The target is the PTS sugar transporter subunit IIA of Enterocloster citroniae, and the starting design is a helical minibinder of 88 residues.

Target sequence: MLTDLMTEDCIEINQLEQTWEGAIRCAGEILKRKGCVTSGYVEQMVEVVRENGPYIIVDEGVALAHARPSDGVKKIGMSLAVLKRPAYFEGIDKPVVLMFGLSAVDSDSHIELLSELSLLLKEEDLKEQINGCITEAQVIKYINFVLTKKQSGGGN

Starting binder: SDEEEAERILERLERLGNKILKKIKESDDVEDYLEDFEEFVEILAELTKKFPRLLKTTKLNLGLYAMHSMKMEIEEKIEEKEEKAAAQ

Predicted starting complex, target first:
């Protein structure tokens, strides 16, 4: 599933966002551009963090921005904004360099996405490898390599 | 071993989370899943206390992420039920 959703046009590298709100919006705008979400959903991706805090930080340097399916999901999607400089949430000394955006049509699809994404996040060198890429094509090639290895090998 | 026990608990947590999300999708009656959600929160709290090394793992962080997502959906269901009752 994830290898089908993560295409070259889902990824934007070298993003110059200076705020956590801007980083989330960058990931959300990719989803919107692909027809996955409404502009209302993108704003809700930010508002969820304002209301609940930055629970979306799921690994060192990695966040998964989302809103509720009812906030404006049109279809399942995933995006990745690779930040040139780390984004910080207010009062939190935890930098984010990989901002994923997620849209799922229901809670079942959302959990399935998280389960598959967890395989990608287990890769210890994920941030270093992605930061070494100079094109979005290289990023997607690496992501697909990791996901195919984890899913087909059953073992490493 | 502690690692085997932690994995069993994490698997139980995943199954319970999937059950809760399925019930949220299928029912507007919060009582059908509120007790399960409270159990989910308790198991997660136990993991963080008993296996503090898991706090660095992606799987536990995704569990915390899922907890917040479920909480928001449950709160939305409660609000919707109260609005429907007031309209009748």
């Amino acid at each position: 599933m994830l290898t089908d959703l993560m295409t070259e046009d889902c990824i934007e590298i070298n993003q110059l966002e200076q705020t956590w709100e801007g980083a989330i919006r960058c990931a959300g705008e990719i989803l919107k551009r692909k027809g996955c979400v409404t502009s209302g959903y993108v704003e809700q991706m930010v508002e969820v963090v304002r209301e609940n805090g930055p629970y979306i930080i799921v690994d060192e340097g990695v966040a998964l921005a989302h809103a509720r399916p009812s906030d404006g999901v049109k279809k399942i999607g995933m995006s990745l904004a690779v930040l040139k400089r780390p984004a910080y949430f207010e009062g939190i000394d935890k930098p984010v360099v990989l901002m994923f955006g997620l849209s799922a049509v229901d809670s079942d699809s959302h959990i399935e996405l998280l389960s598959e994404l967890s395989l990608l996040l287990k890769e210890e060198d994920l941030k270093e490898q992605i930061n070494g890429c100079i094109t979005e094509a290289q990023v997607i090639k690496y992501i697909n390599f990791v996901l195919t290895k984890k899913q087909s090998g059953g073992g490493n | 071993s502690d690692e085997e026990e932690a994995e069993r608990i994490l698997e139980r947590l995943e199954r319970l989370g999937n059950k809760i999300l399925k019930k949220i999708k299928e029912s507007d009656d919060v009582e059908d899943y509120l007790e399960d959600f409270e159990e989910f929160v308790e198991i997660l709290a136990e993991l963080t206390k008993k296996f503090p090394r898991l706090l660095k793992t992606t799987k536990l962080n995704l569990g915390l992420y899922a907890m917040h997502s479920m909480k928001m959906e449950i709160e939305e269901k409660i609000e919707e039920k109260e609005e429907k009752a007031a309209a009748q």

Every structure and binding outcome here comes from prediction, and none has been measured.

The binder meets the target mainly through helix 3. At one end, its T58, N61 and L62 lie against target V58, D59, S118 and L121. In the middle, binder Y65 reaches into a largely hydrophobic pocket, and binder H68 rests on target Y55. Further along, binder M72, E73 and E76 meet target V48, R68, S70 and S107. From helix 1, binder L21 touches target S107 and I111, while binder K25 forms salt bridges with target D106 and D108. Each variant is made from the best design so far, called the template, and compared with it.

## Variant 1: E76Y

Binder E76, late in helix 3, lies against target R68 and hydrogen bonds to target S70. With tyrosine here, predicted affinity stays about level with the template's. The model cannot place the ring reliably, so the tie is unexplained, though it suggests that this negative charge is dispensable. The template keeps E76.

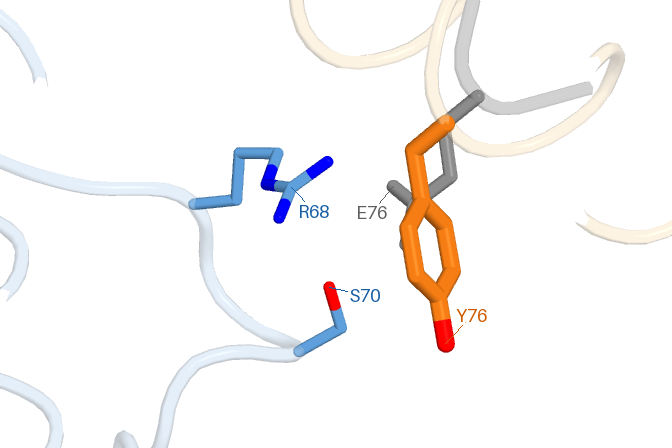
E76Y beside target R68 and S70, with the old side chain in gray, the new one in orange and target residues in blue. Here and below, any dashes link polar atoms that lie close in one sampled model; only those that persist from model to model count as bonds in the text.

## Variant 2: Y65L

Binder Y65 sits among target Y55, I56, V58, L64, H66, H110 and L114, hydrogen bonding to H66 and the L64 backbone. Comparing Y65L with the template on predicted binding, the advantage goes to the template. Leucine's position is uncertain, but a shorter, branched side chain probably cannot fill the pocket as a flat ring does.

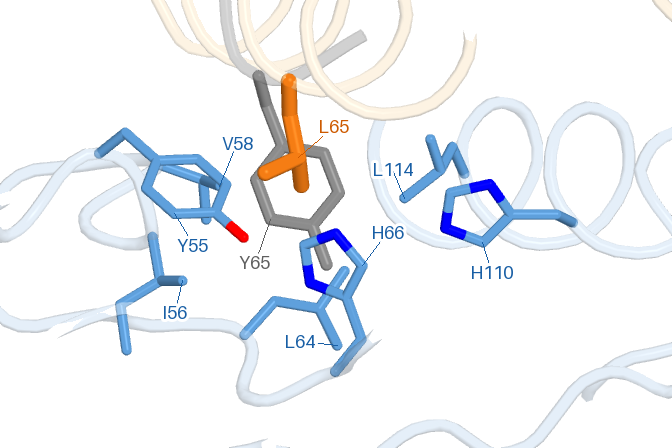
Y65L among target Y55, I56, V58, L64, H66, H110 and L114.

## Variant 3: E73K

This change reverses the charge of binder E73, a helix 3 residue that hydrogen bonds to target S107. The variant's predicted affinity for the target decreases, and no dependable pose emerges for the lysine. Glutamate can accept a hydrogen bond whereas charged lysine only donates, which may account for the loss.

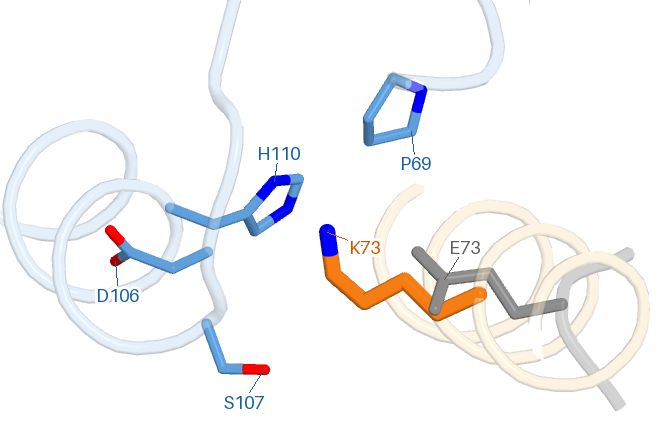
E73K near target P69, D106, S107 and H110.

## Variant 4: Y65F

Y65F keeps the binder's ring in the pocket but removes the hydroxyl, its means of bonding to target H66 and the target L64 backbone. Modelled engagement of the target is comparable to the template's, and Y65 stays. Phenylalanine loses both hydrogen bonds and the contact with target H110 but retains the other pocket neighbours. Ring packing therefore seems to matter more than the hydroxyl.

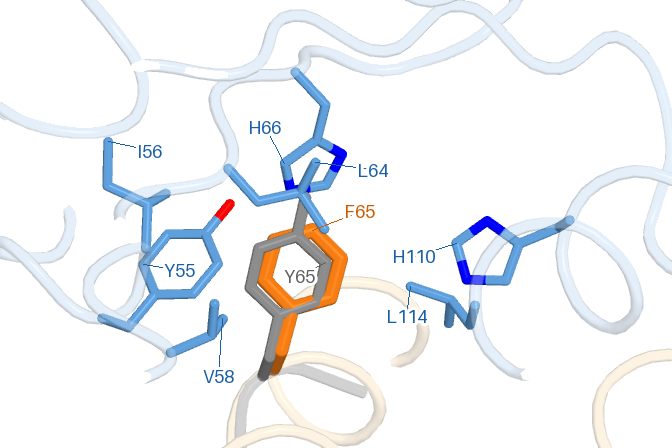
Y65F with target Y55, I56, V58, L64, H66, H110 and L114.

## Variant 5: Y65W

Y65W puts a larger, two-ring side chain where the binder's tyrosine lies among target Y55, V58, H66 and their neighbours. The variant is predicted to bind more tightly than the template, and the change is carried forward.

Tryptophan keeps the hydrogen bond to the target L64 backbone, presumably through its ring NH, and newly reaches target L102. It still touches target H66, though without a hydrogen bond, and the target H110 contact is absent in this model. Fuller aromatic filling of the pocket is the likely benefit, consistent with the leucine and phenylalanine results.

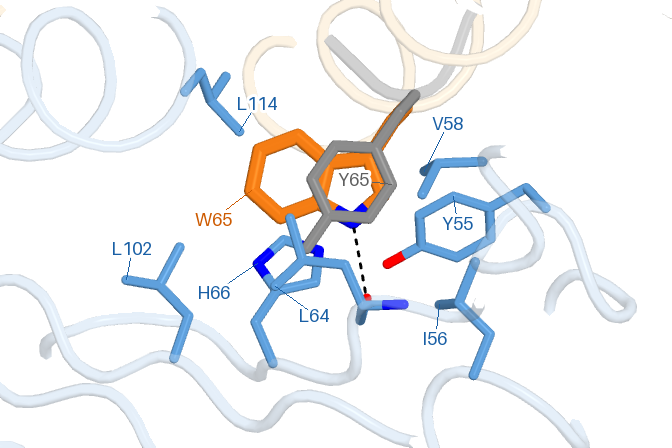
Y65W among target Y55, I56, V58, L64, H66, L102 and L114.

## Variant 6: I24P

Binder I24, in helix 1, only grazes target S107. Changing it to proline greatly weakens predicted binding and leaves its placement unresolved. So slight a contact hardly explains the loss. Proline lacks the backbone NH that helical hydrogen bonding needs, so it more likely distorts helix 1 and the fold supporting the interface.

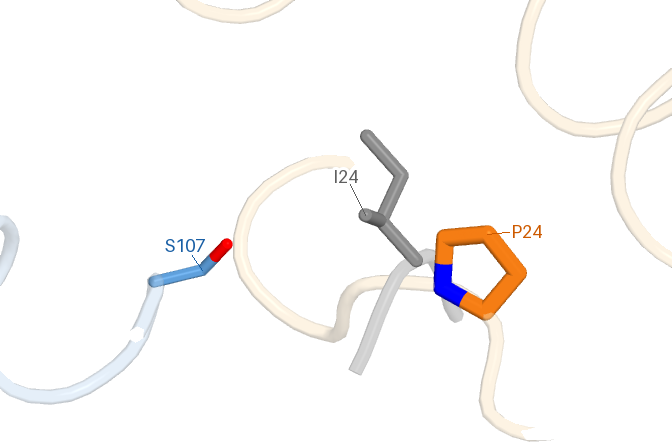
I24P near target S107, with the variant laid onto the template's pose.

## Variant 7: M72S

Binder M72, in helix 3, rests against target V48 and R68. With serine in its place, predicted affinity sinks far below the template's. The new contacts are uncertain, but serine is probably too short and polar to cover the valine and the hydrocarbon stem of the arginine.

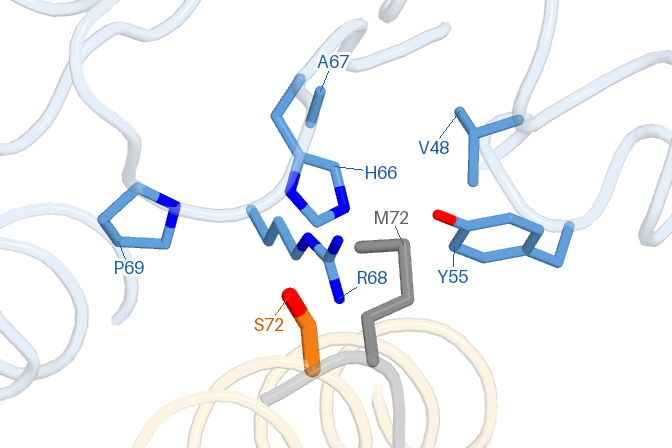
M72S with target V48, Y55, H66, A67, R68 and P69.

## Variant 8: M72E

M72E replaces the same methionine, between target V48 and R68, with an acid of nearer its own length. In predicted binding, the template has a large advantage. Glutamate could in principle pair with the arginine, yet the model finds no settled position for it. Taken with serine, this suggests that the site needs nonpolar surface as well as reach.

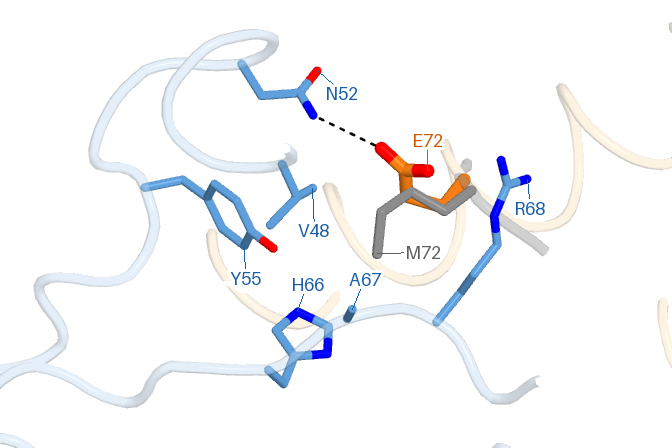
M72E with target V48, N52, Y55, H66, A67 and R68.

## Variant 9: L62F

Binder L62, a helical turn before W65, fits against target V58 and S118. With phenylalanine here, computed affinity for the target decreases sharply. The ring has no reliable pose. Since both residues are hydrophobic, shape is the likely problem, with a broad, rigid ring crowding this part of the interface.

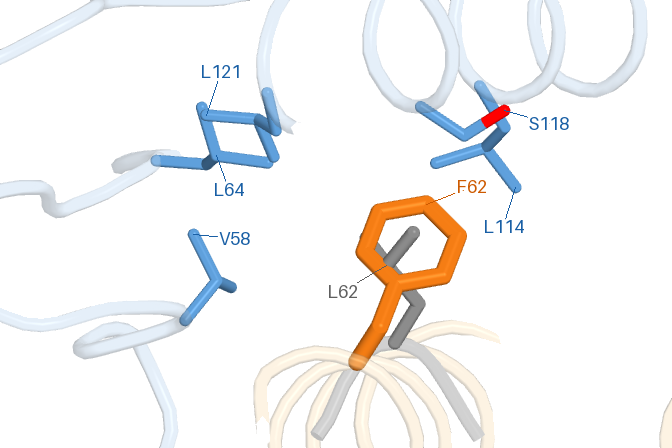
L62F beside target V58, L64, L114, S118 and L121.

## Variant 10: L62A

L62A trims the leucine that touches target V58 and S118 to a methyl group. Predicted engagement of the target is greatly reduced relative to the template, and alanine's contacts cannot be assigned. It probably leaves a gap, so this position appears sensitive to too little bulk as well as too much.

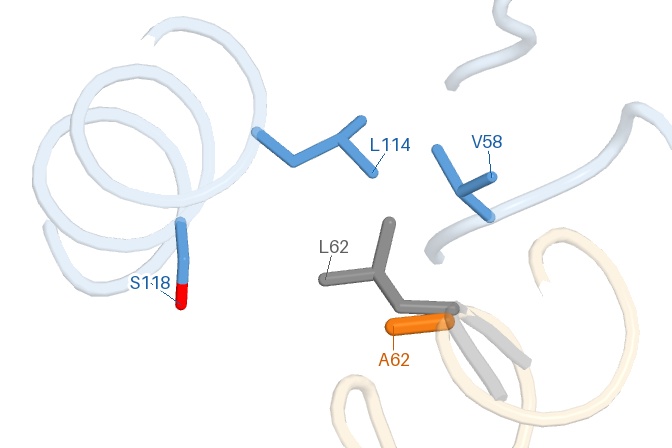
L62A near target V58, L114 and S118, with the variant laid onto the template's pose.

## Variant 11: N61R

Binder N61, in helix 3, touches V58 in a target loop. With arginine here, the complex is expected to hold together more tightly, and this variant becomes the template.

Arginine also touches just target V58, so the contacts do not explain the gain. Its longer stem may cover the valine better, or its charge may suit nearby target D59, although no salt bridge appears.

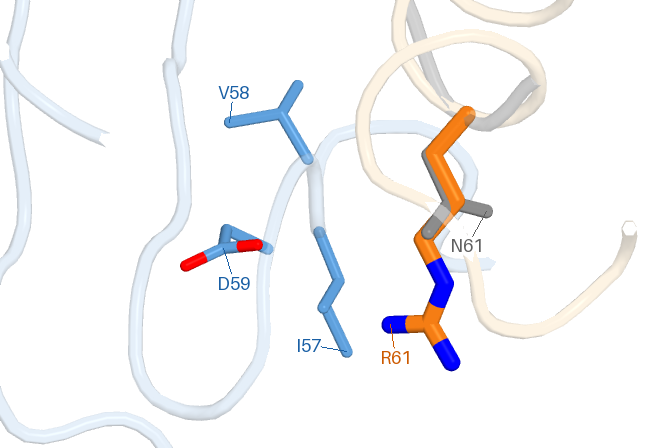
N61R beside target I57, V58 and D59.

## Variant 12: T58E

Binder T58, early in helix 3, hydrogen bonds to target D59 and leans on target L121. Changing it to glutamate severely weakens modelled binding. The new side chain's position is unclear, but exchanging a small hydrogen bond donor for an acid probably both breaks the bond and repels the aspartate.

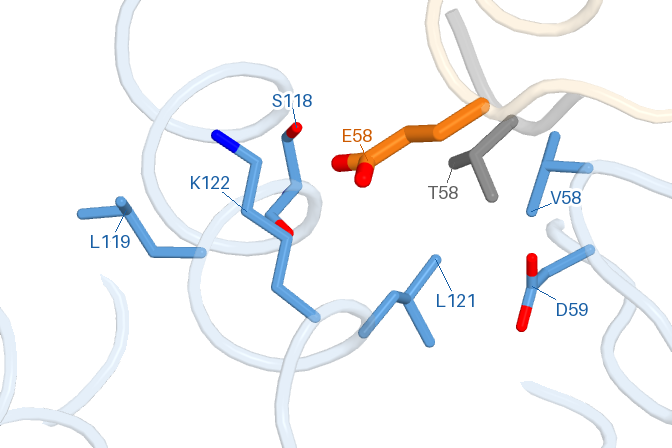
T58E near target V58, D59, S118, L119, L121 and K122, with the variant laid onto the template's pose.

## Variant 13: L62M

L62M offers target V58 and S118 a flexible, unbranched side chain in place of leucine. The variant's predicted affinity stays about level with the template's, so L62 remains. Methionine keeps both contacts and adds target L117 without evident benefit. Unlike alanine and phenylalanine, it is close to leucine in volume, which probably explains the tolerance.

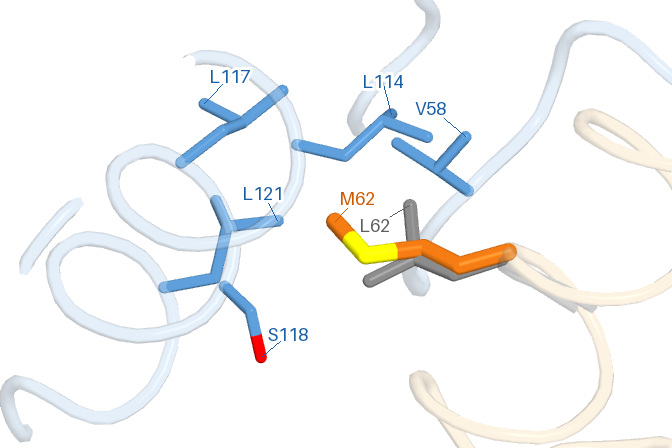
L62M with target V58, L114, L117, S118 and L121.

## Variant 14: K50R

Binder K50 lies in helix 2 and has no consistent contact with the target. In predicted binding, K50R and the template roughly tie, and the lysine stays. Arginine makes no lasting contact either, so little effect is unsurprising for a change that preserves charge away from the interface.

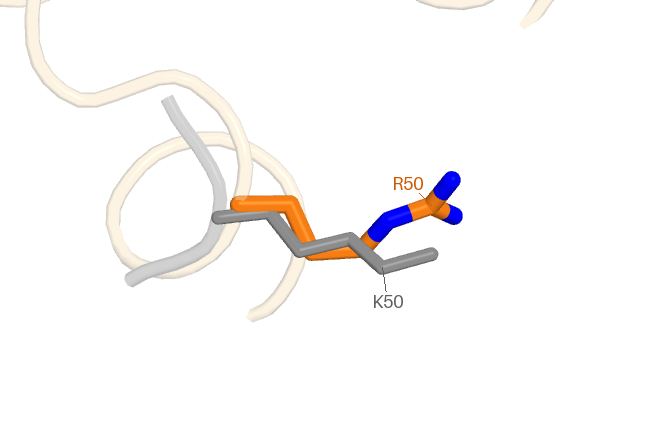
K50R, with no target residue close enough to be drawn.

## Variant 15: W65Y

This change restores the original tyrosine, now alongside binder R61. In the current template, W65 touches target L102 and H110 as well as the rest of the pocket. The variant's predicted affinity decreases steeply. Tyrosine keeps the hydrogen bond to the target L64 backbone and every packing partner except L102, supporting the idea that tryptophan's advantage lies in filling the pocket.

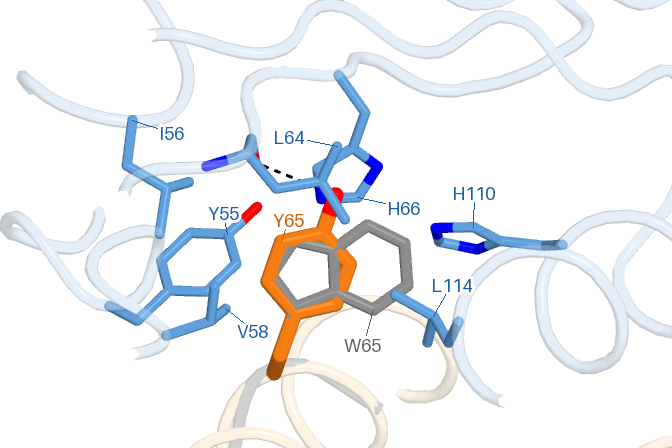
W65Y among target Y55, I56, V58, L64, H66, H110 and L114.

## Variant 16: R61S

R61S replaces the binder's arginine, which lies against target V58, with a short, neutral side chain. Computed engagement of the target is much reduced relative to the template, and the serine cannot be placed with confidence. Both asparagine and serine thus trail arginine, suggesting that length, positive charge or both are useful here.

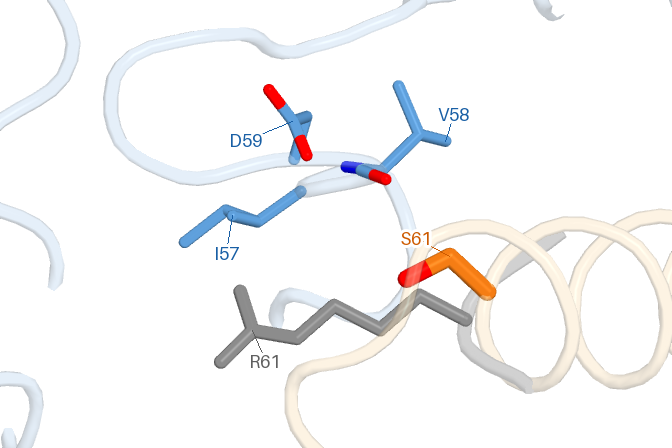
R61S near target I57, V58 and D59, with the variant laid onto the template's pose.

## Variant 17: F51Q

Binder F51, in helix 2, makes no sustained contact with the target, and F51Q exchanges its ring for a polar amide. The variant is predicted to bind far more tightly than the template, and the change is kept.

Glutamine has no stable target contact either, but the interface shifts elsewhere. Binder L64 now touches target Y55, and binder E76 gains contact with target P69 and a hydrogen bond to the target S70 backbone. In helix 1, binder L21 leaves target S107, and binder K25 loses its salt bridge to target D108. The effect is probably indirect, perhaps a repacking of the helices that seats helix 3 better.

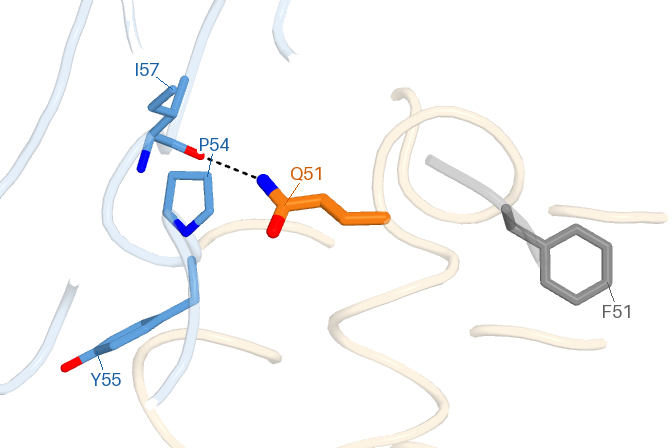
F51Q with target P54, Y55 and I57, the old binder laid onto the new pose.

## The final design and what the target favors

The best design carries F51Q, N61R and Y65W. It is predicted to bind far better than the start, and its interface is modelled with confidence.

Final binder: SDEEEAERILERLERLGNKILKKIKESDDVEDYLEDFEEFVEILAELTKKQPRLLKTTKLRLGLWAMHSMKMEIEEKIEEKEEKAAAQ

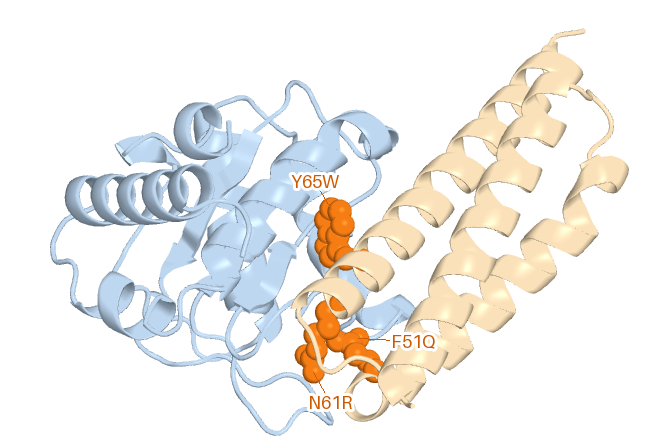
The whole final complex, with the target in pale blue, the binder in pale orange and side chains that differ from the start as orange spheres.

The predictions favor an interface carried by helix 3 and anchored by an aromatic residue at binder position 65. Tryptophan does best among those tried, reaching target L102 while bonding to the target L64 backbone. On either side, they favor a medium-sized hydrophobic residue, leucine or methionine, at binder position 62, and methionine at 72 against target V48 and R68.

Around this core, the favored binder residues are threonine at 58 for target D59, arginine at 61 over target V58, and glutamate at 73 for target S107. Binder position 76 tolerates tyrosine, at least in the starting design. The final model also pairs binder E75 and E79 with target R68, though no variant tests these salt bridges. Away from direct contact, glutamine is strongly preferred to phenylalanine at binder position 51.

The binder changes that the predictions disfavor are leucine at 65, alanine or phenylalanine at 62, serine at 61 or 72, glutamate at 58 or 72, lysine at 73, and proline at 24 within helix 1.